# Mutating a nanobody against a bacterial HPr protein

A phenylalanine sits near the start of a short helix, just past a glycine-rich loop, on an HPr family phosphocarrier protein from Succinivibrionaceae. That aromatic ring and its surroundings are the target site for a 124-residue nanobody. All structures and binding effects here come from computation rather than from measurement.

Target sequence: MLKFNYIITNKEGVHARPAGIIIKKASEFNSLVELFAKGQTVSLKGGIFALMGLGLRAGDELDLTFKGDDEQAAYDAVTALIKELL

Starting nanobody: QVQLVESGGGLVQAGGSLTLSCVASGRLSSDYDMGWFRQAPGKEREFVAAIGGIEGSTNYADSVKGRFTISRDDAKNTVYLQMNSLKPEETAVYYCAAADILLIGGRLRFILYWGQGTQVTVSS

The predicted pose of the binder on its target:
């Protein structure tokens, strides 16, 4: 199981475009990818609405966990997108 | 175009149950996401539950976990929200949502569809 912590810097937060790109990338992997923020846990494999529903904004902290046979590949791809888009 | 039609709302006593349905009509890709949101008077629309298109993974707002269940019947293009142990605070208009991902001109486009809503009223 791999873990990643990040503080959002994008002023627009996690709106539809970055959320969709991140969700699409996560779907390429078999690993479970979960996001914890604002006291809630959501699966990135559960689609765009759960992620958008968190209402994440610049300055908010998020934690990701990656668990599965391809967890390192999922970690590398998803965290790179988060750093680029958020 | 895609249209979403909610049904199953109504008046129920606190502690009661309701099942909401949302039928999608029109053309969606095979991997569209579905979700439920709600809006109480004077409040912003808030997330309730979602089900992903690719693996069918579910997510719930913490306030409804263990009481609400989202499911889908792909043969009927229908998503359901089973709501148990309802509380008066859950009185709201419940909206179905769908998100489709299309490749248009070599670019990803995310199209959001919303239903018109169904009223749920939970009396104390």
């Amino acid at each position: 199981m791999l873990k990643f912590n990040y503080i959002i810097t994008n002023k627009e937060g996690v709106h539809a475009r970055p959320a969709g790109i991140i969700i699409k990338k996560a779907s390429e992997f078999n690993s479970l990818v979960e996001l914890f923020a604002k006291g809630q846990t959501v699966s990135l494999k559960g689609g765009i609405f759960a992620l958008m529903g968190l209402g994440l904004r610049a300055g908010d902290e998020l934690d990701l966990t990656f668990k599965g046979d391809d967890e390192q590949a999922a970690y590398d791809a998803v965290t790179a997108l988060i750093k680029e888009l958020l | 175009q895609v249209q979403l039609v909610e049904s199953g709302g109504g008046l129920v006593q606190a502690g009661g149950s309701l099942t909401l349905s949302c039928v999608a009509s029109g053309r969606l890709s095979s991997d569209y996401d579905m979700g439920w949101f709600r809006q109480a008077p004077g409040k912003e629309r808030e997330f309730v539950a979602a089900i992903g298109g690719i693996e069918g993974s579910t997510n719930y707002a913490d306030s409804v976990k263990g009481r609400f269940t989202i499911s889908r019947d792909d043969a009927k293009n229908t998503v359901y929200l089973q709501m148990n142990s309802l509380k008066p605070e859950e009185t709201a208009v419940y909206y179905c949502a769908a998100a489709d991902i299309l490749l248009i001109g070599g670019r990803l486009r995310f199209i959001l569809y919303w239903g018109q809503g169904t009223q749920v009223t939970v009396s104390s």

Numbering runs sequentially along each chain and follows no antibody scheme. In the starting model, the target's Phe49 lies among the nanobody's Asp33 in CDR1, Phe37 and Phe47 in the framework, and Ala97, Ala99 and Leu112 in CDR3. Every mutation is in the nanobody. Each mutant is made from the running best, initially the starting design, and compared with it.

1. What happens when CDR2 receives p.Gly52Asn + p.Gly53Trp + p.Ile54Arg + p.Glu55Arg? Prediction: the set is neutral, and the starting design stays. The nanobody loses the backbone hydrogen bond from Gly52 to the target's Gly46 and the salt bridge from Glu55 to the target's Lys45, and none of the new side chains finds a lasting partner. Elsewhere, its Asn59 gains contact with the target's Gly46, and its Phe110 with the target's Arg17. Either these gains compensate or the lost bonds contribute little.

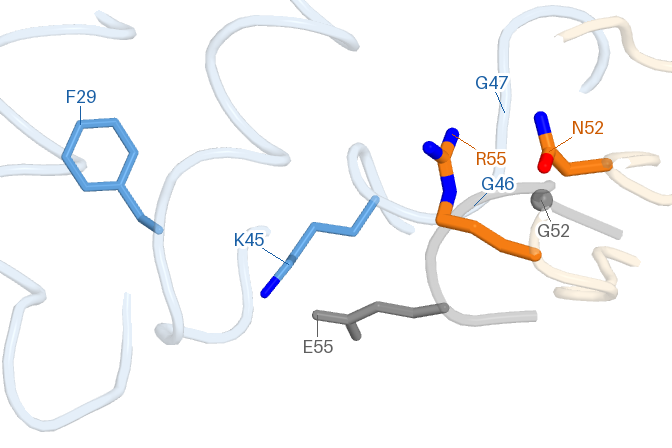
p.Gly52Asn and p.Glu55Arg near the target's Lys45, Gly46 and Gly47, with old side chains in gray, new ones in orange and target residues in blue. In every panel, a dashed line is a polar contact in that particular model; the text counts only contacts that most of the models share.

2. How does p.Ala99Val, in CDR3, fare? Prediction: computed binding is essentially unchanged, so the mutation is not kept. Alanine touches the target's Phe49, while the larger valine also reaches Ile48, as does the nanobody's Ile101. The added contact is hydrophobic and looks well matched, but it brings no clear advantage in this background.

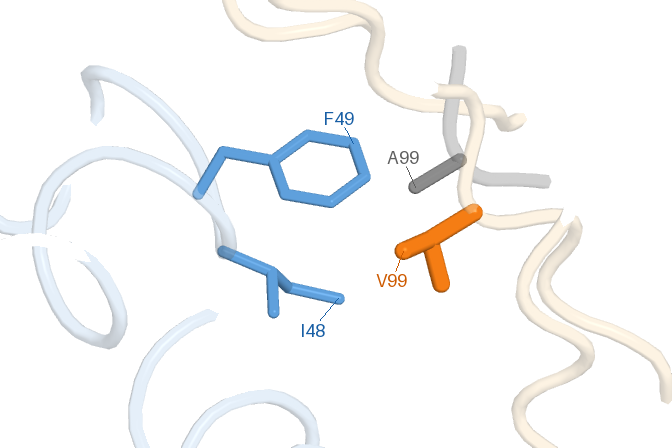
p.Ala99Val beside the target's Ile48 and Phe49.

3. What does p.Leu112Val do later in CDR3? Prediction: it comes out level with the running best and is set aside. Leucine and valine both rest against the target's Phe49. A side chain shorter by one carbon apparently serves just as well at this edge of the ring.

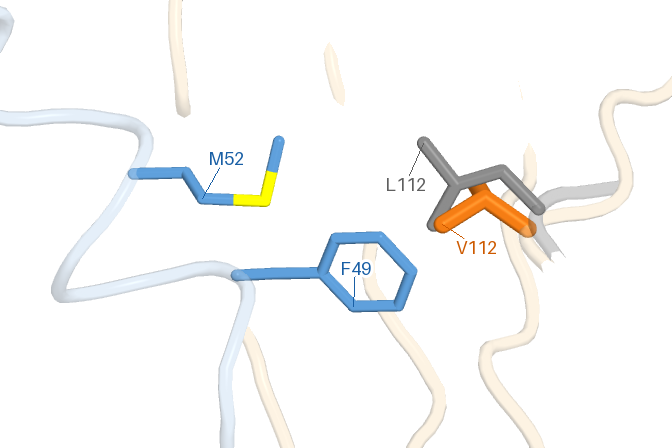
p.Leu112Val with the target's Phe49 and Met52.

4. What is the effect of p.Asn59Thr in CDR2? Prediction: the swap is neutral and is not adopted. Threonine lies against the target's Val42 and Ala50, just as asparagine does. Both are small polar residues, and the position seems indifferent to which one fills it.

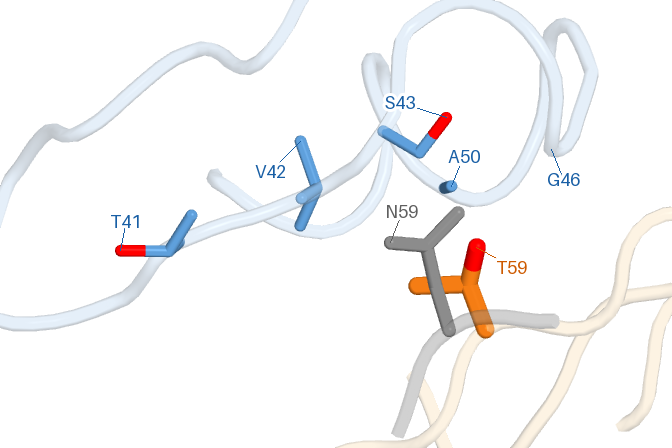
p.Asn59Thr near the target's Val42 and Ala50.

5. How does p.Ala50Lys + p.Ser57Leu + p.Asn59Met + p.Phe110Met compare? Prediction: it comes out behind and is dropped. Beforehand, the nanobody's Ala50 grazes the target's Phe49 and Ala50, and its Ser57 skims the loop around Lys45. Its Asn59 meets the target's Val42 and Ala50, and its Phe110 covers Gly20. The mutant cannot be placed reliably, so its contacts are unknown. A long, charged lysine beside the target's ring is a plausible problem, but it is not tested alone.

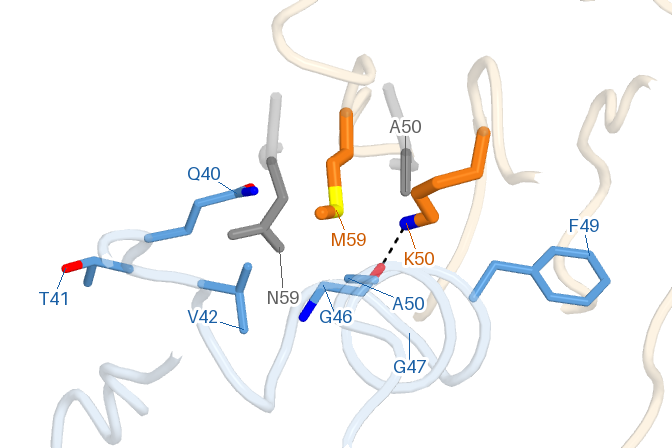
p.Asn59Met and p.Ala50Lys near the target's Val42, Phe49 and Ala50.

6. What follows from p.Ala99Val + p.Leu108Met + p.Phe110Trp + p.Leu112Phe, all in CDR3? Prediction: computed binding goes down, and the starting design remains. The original Ala99 and Leu112 flank the target's Phe49, Phe110 lies over its Gly20, and Leu108 has no regular partner. No dependable arrangement emerges for the mutant. Since valine alone is harmless, crowding by the larger aromatics is one possibility, though these mutations cannot be separated.

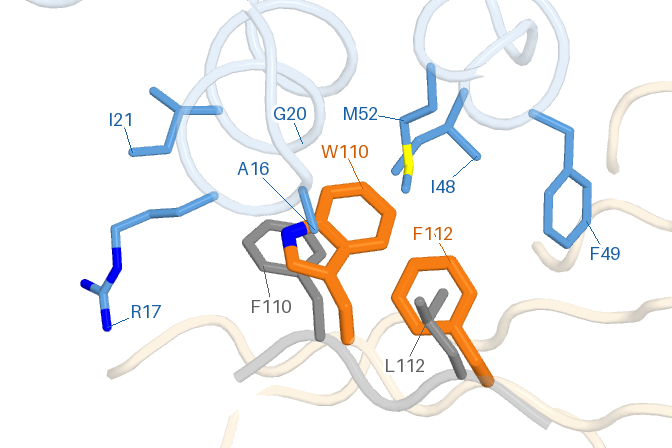
p.Phe110Trp and p.Leu112Phe among the target's Ala16, Gly20, Phe49 and Met52.

7. What about p.Asp33Gly + p.Ala97Thr + p.Ala99Gly + p.Leu112Glu, spanning CDR1 and CDR3? Prediction: the combination is deleterious and is discarded. All the replaced residues touch the target's Phe49, and Asp33 also hydrogen-bonds to the backbone of its Ile48. The mutant's position on the target is uncertain. Glycines remove side chains while threonine and glutamate add polarity, so the ring's surroundings may be altered too much at once.

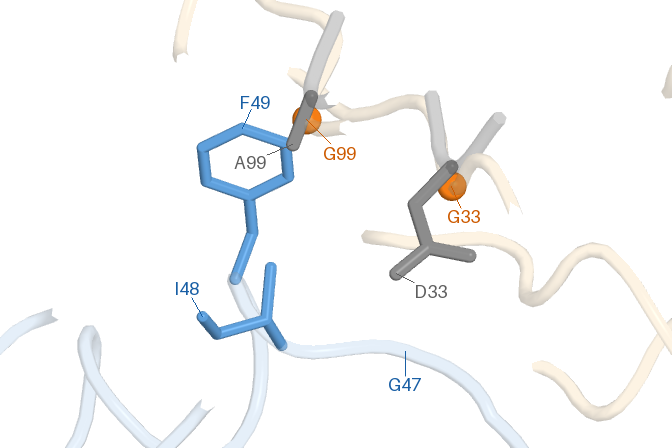
p.Asp33Gly and p.Ala99Gly beside the target's Gly47, Ile48 and Phe49.

8. What does p.Asp33Glu do in CDR1? Prediction: it comes out ahead and becomes the running best. Glutamate keeps aspartate's contacts with the target's Gly47, Ile48 and Phe49, and now hydrogen-bonds to the backbone of Phe49 as well as Ile48. The first turn of a helix exposes backbone NH groups that suit a carboxylate, and the extra methylene probably improves its reach. The nanobody's Leu112 also picks up the target's Ala16, while its Gly52 gives up the bond to Gly46.

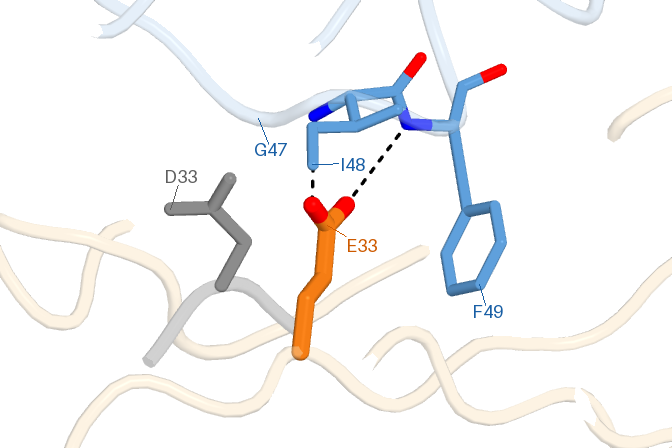
p.Asp33Glu at the target's Gly47, Ile48 and Phe49.

9. How does p.Gly35Ile, also in CDR1, turn out? Prediction: computed binding goes down sharply, and the Glu33 design stays. Gly35 only brushes the target's Phe49, and with isoleucine there the model finds no convincing complex. The glycine may be useful for the room it leaves, which a branched side chain would take from the ring.

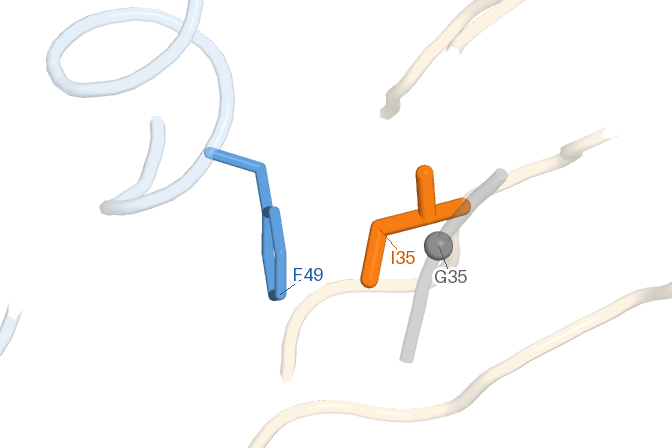
p.Gly35Ile next to the target's Phe49.

10. What results from p.Glu33Pro + p.Ala99Glu + p.Leu108Asn + p.Leu112Phe? Prediction: the mutant falls far behind and is not kept. In the running best, Glu33 bonds to the target's backbone, Ala99 touches its Phe49, Leu108 its Lys24, and Leu112 its Ala16 and Phe49. The new contacts cannot be read with confidence. Proline has no carboxylate to offer, and glutamate at 99 would put charge beside a hydrophobic ring. Either could hurt, but their shares are unknown.

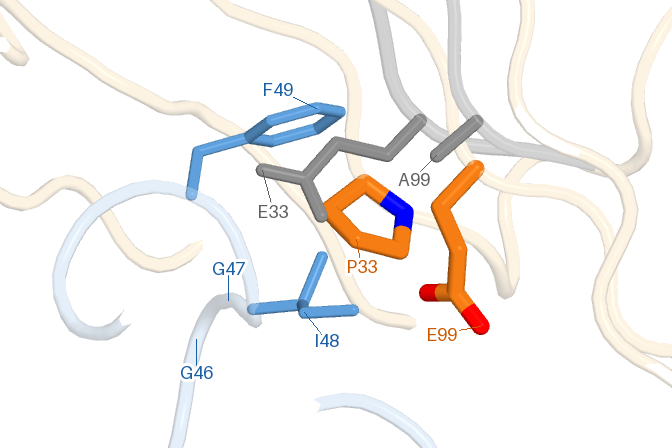
p.Glu33Pro and p.Ala99Glu near the target's Gly47, Ile48 and Phe49.

11. What is the outcome of p.Leu108Phe in CDR3? Prediction: there is no real change, so leucine stays. Both residues lean on the target's Lys24, whose hydrocarbon stem can accommodate either an aliphatic or an aromatic neighbor. The nanobody's Leu112 slips away from the target's Ala16 without an evident net cost.

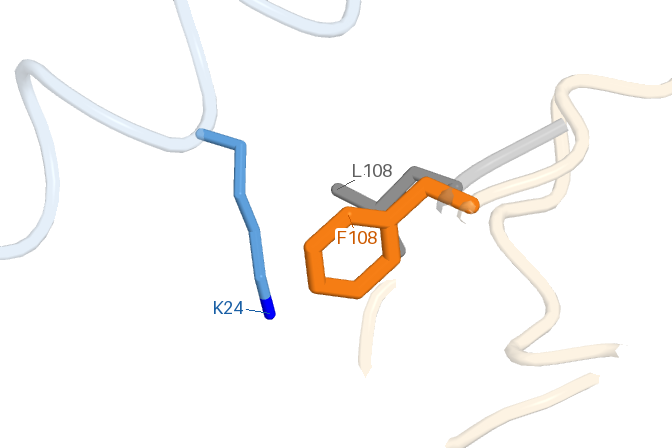
p.Leu108Phe beside the target's Lys24.

12. How does p.Gly35Leu compare in CDR1? Prediction: it is strongly deleterious and is dropped. Glycine's light touch on the target's Phe49 gives way to a complex too uncertain to interpret. Leucine branches farther from the backbone than isoleucine yet also does badly, which suggests that bulk is the trouble, whatever its shape.

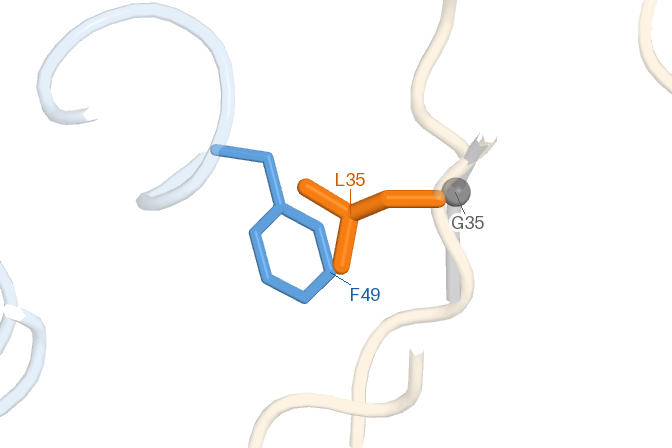
p.Gly35Leu laid onto the earlier design's pose, next to the target's Phe49.

13. What happens with p.Gly53Met + p.Ile54Leu + p.Glu55Arg + p.Leu112Arg? Prediction: computed binding goes down, leaving the Glu33 design in place. The replaced CDR2 residues have little to do with the target by now, apart from Ile54 skimming its Ser27, whereas Leu112 meets its Ala16 and Phe49. No trustworthy placement is found for the mutant. A long arginine may fit poorly at 112, but an effect on the shape of CDR2 cannot be excluded.

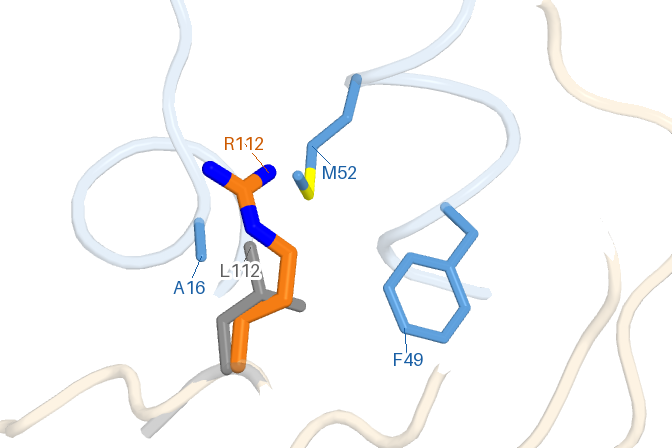
p.Leu112Arg laid onto the earlier design's pose, with the target's Ala16, Phe49 and Met52.

14. What does p.Glu33Leu do in CDR1? Prediction: it comes out far behind, and glutamate is retained. The mutant has no well-defined position on the target. Leucine is of broadly similar size, but its side chain cannot accept hydrogen bonds from the backbone of the target's Ile48 and Phe49. This single change suggests that position 33 needs polar chemistry, even between hydrophobic neighbors.

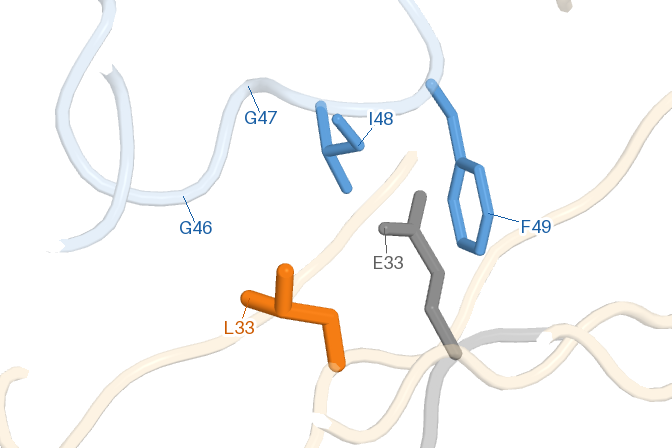
p.Glu33Leu at the target's Gly47, Ile48 and Phe49.

15. How does p.Ala99Val fare in the Glu33 background? Prediction: it is beneficial and joins Glu33 in the running best. Valine again adds the target's Ile48 to alanine's contact with Phe49, and the nanobody's Ile101 again reaches Ile48, while its Leu112 leaves the target's Ala16. The gains match those of the neutral mutant 2, so contacts alone do not explain the difference. Perhaps Glu33 seats the helix so that the extra packing counts.

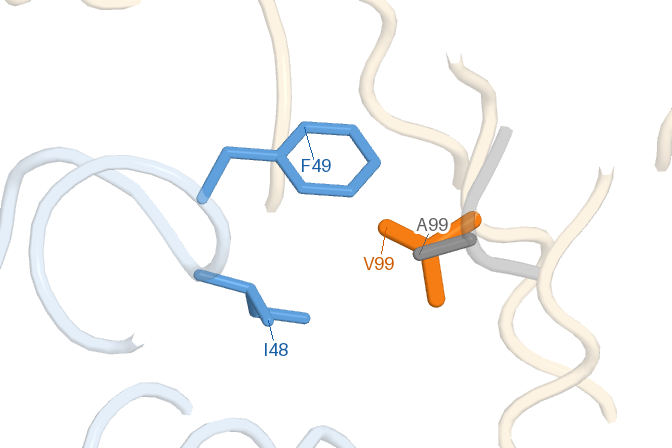
p.Ala99Val with the target's Ile48 and Phe49.

16. What is the effect of p.Leu112Glu in CDR3? Prediction: the mutant draws level and is not adopted. Leucine's contact with the target's Phe49 is exchanged for contact with Ala16 and a hydrogen bond to its backbone. The nanobody's Val99 and Phe110 also reach that alanine, but its Asp31 loses a salt bridge to the target's Lys24. The trades appear to cancel, and they suggest that this mutation need not be the culprit in mutant 7.

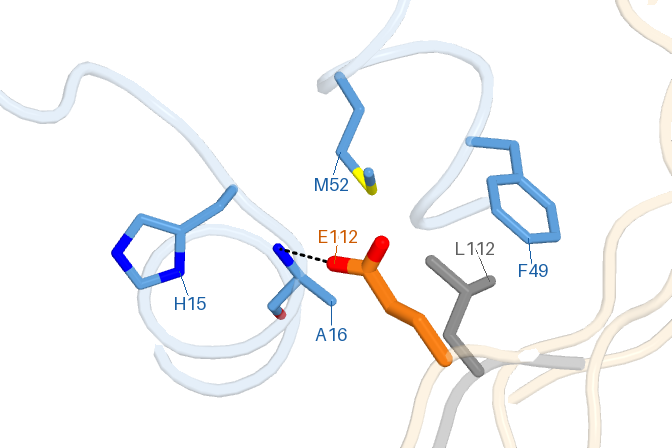
p.Leu112Glu near the target's His15, Ala16, Phe49 and Met52.

17. How does p.Ile54Ser + p.Glu55Gly + p.Ser57Ile + p.Val99Phe turn out? Prediction: it comes out behind and is set aside. Phenylalanine keeps valine's contacts with the target's Ile48 and Phe49 and extends to Ala16, Gly20 and Met52. However, the nanobody's Glu33 loses the target's Gly47, and its Ile101 and Phe110 lose Ile48. Positions 54 and 55 stay unengaged, and 57 still only grazes the target. The large ring may displace its neighbors, although the CDR2 changes could also contribute.

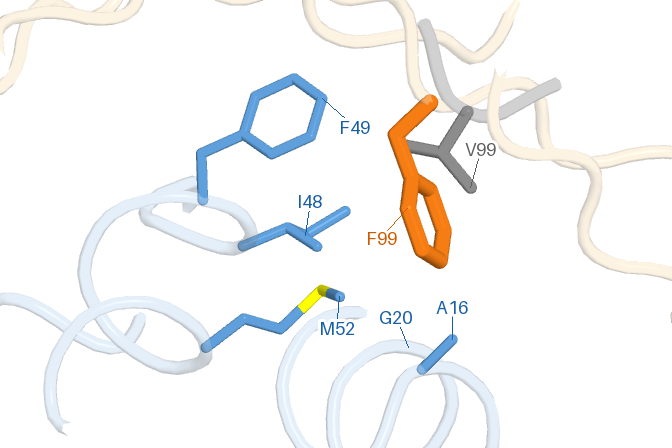
p.Val99Phe among the target's Ala16, Gly20, Ile48, Phe49 and Met52.

18. What follows from p.Ile54Leu + p.Ser57Ile + p.Val99Leu + p.Leu103Arg? Prediction: computed binding goes up, and the whole set enters the running best. Leu99 meets the target's Ile48 and Phe49, as valine does. Positions 54 and 103 make no lasting contact before or after, and Ile57, like serine, just brushes the target's Lys45 and Gly46. The nanobody's framework Glu44 gains a salt bridge to the target's Arg57, while its Ile101 and Phe110 leave Ile48. Leucine may fill the space better, but no single mutation can be credited.

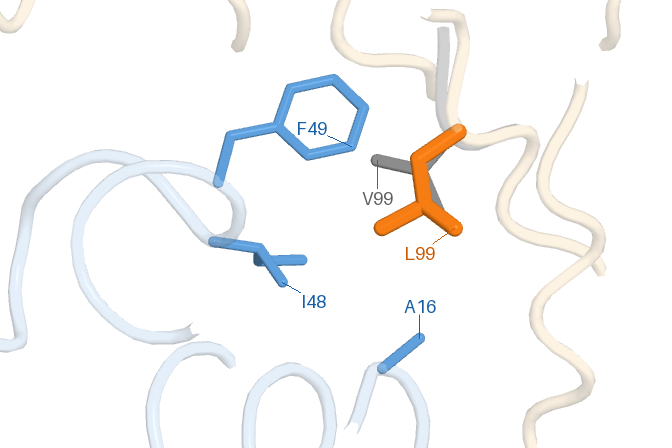
p.Val99Leu beside the target's Ala16, Ile48 and Phe49.

19. What does p.Ile101Asp do in CDR3? Prediction: it is strongly deleterious, so isoleucine stays. Ile101 lies against the target's Lys24, and aspartate turns that contact into a salt bridge, with the nanobody's Phe110 also reaching the lysine. The contacts do not readily explain so large a drop. An exposed charge pair may fail to repay the cost of shedding water and losing hydrophobic cover, especially as the nanobody's Asp31 already pairs with this lysine.

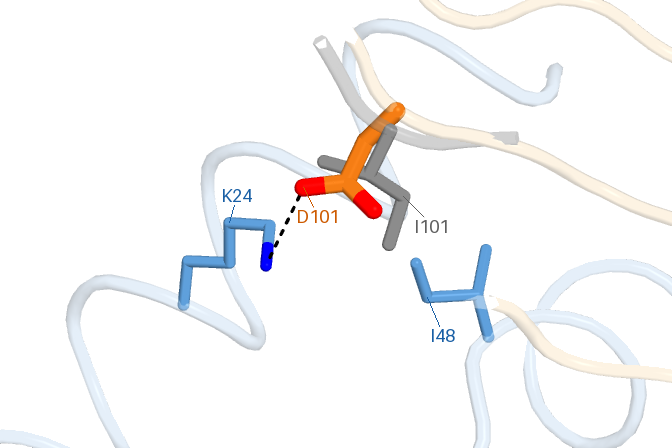
p.Ile101Asp near the target's Lys24 and Ile48.

The best design overall is mutant 18, which differs from the start by p.Asp33Glu + p.Ile54Leu + p.Ser57Ile + p.Ala99Leu + p.Leu103Arg. It comes out far ahead of the starting nanobody in the prediction, with moderate confidence in the modelled interface.

Final nanobody: QVQLVESGGGLVQAGGSLTLSCVASGRLSSDYEMGWFRQAPGKEREFVAAIGGLEGITNYADSVKGRFTISRDDAKNTVYLQMNSLKPEETAVYYCAALDILRIGGRLRFILYWGQGTQVTVSS

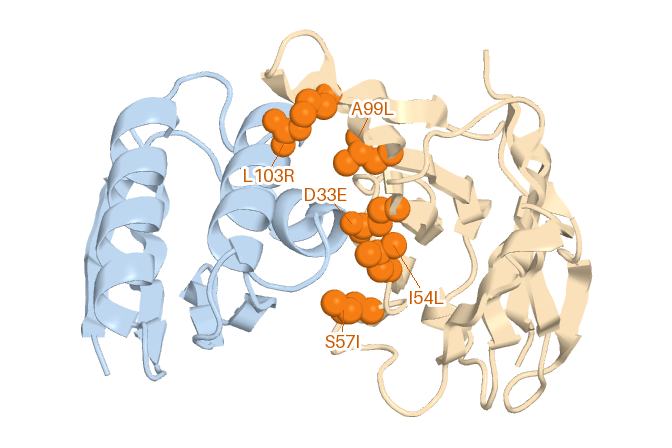
The whole final complex, with the target in pale blue, the nanobody in pale orange and side chains that differ from the start as orange spheres.

The predictions favor a binder that surrounds the target's Phe49 with nonpolar side chains while leaving it room. Here the nanobody's Phe37, Phe47, Ala50, Ala97, Leu99 and Leu112 line that pocket, and position 35 does best as glycine. Position 33 favors glutamate, which hydrogen-bonds to the backbone of the target's Ile48 and Phe49. With that in place, position 99 favors a medium aliphatic residue, valine or leucine, that reaches both target side chains.

At the rim, the modelled nanobody sets Ile101 and Leu108 against the target's Lys24, and Phe110 against its Arg17, Gly20 and Ile21. Salt bridges run from the nanobody's Asp31 and Glu44 to the target's Lys24 and Arg57, though neither acid is mutated to test its worth. Nanobody positions 59, 108 and 112 tolerate the single swaps tried, without gain.

The predictions argue most clearly against bulk at nanobody position 35, a hydrophobic replacement for Glu33, and aspartate in place of Ile101. Large aromatics at 99 or 112 also deserve caution, though they appear only alongside other mutations. On this target, a wider spread of contacts or a new salt bridge does not by itself raise computed binding.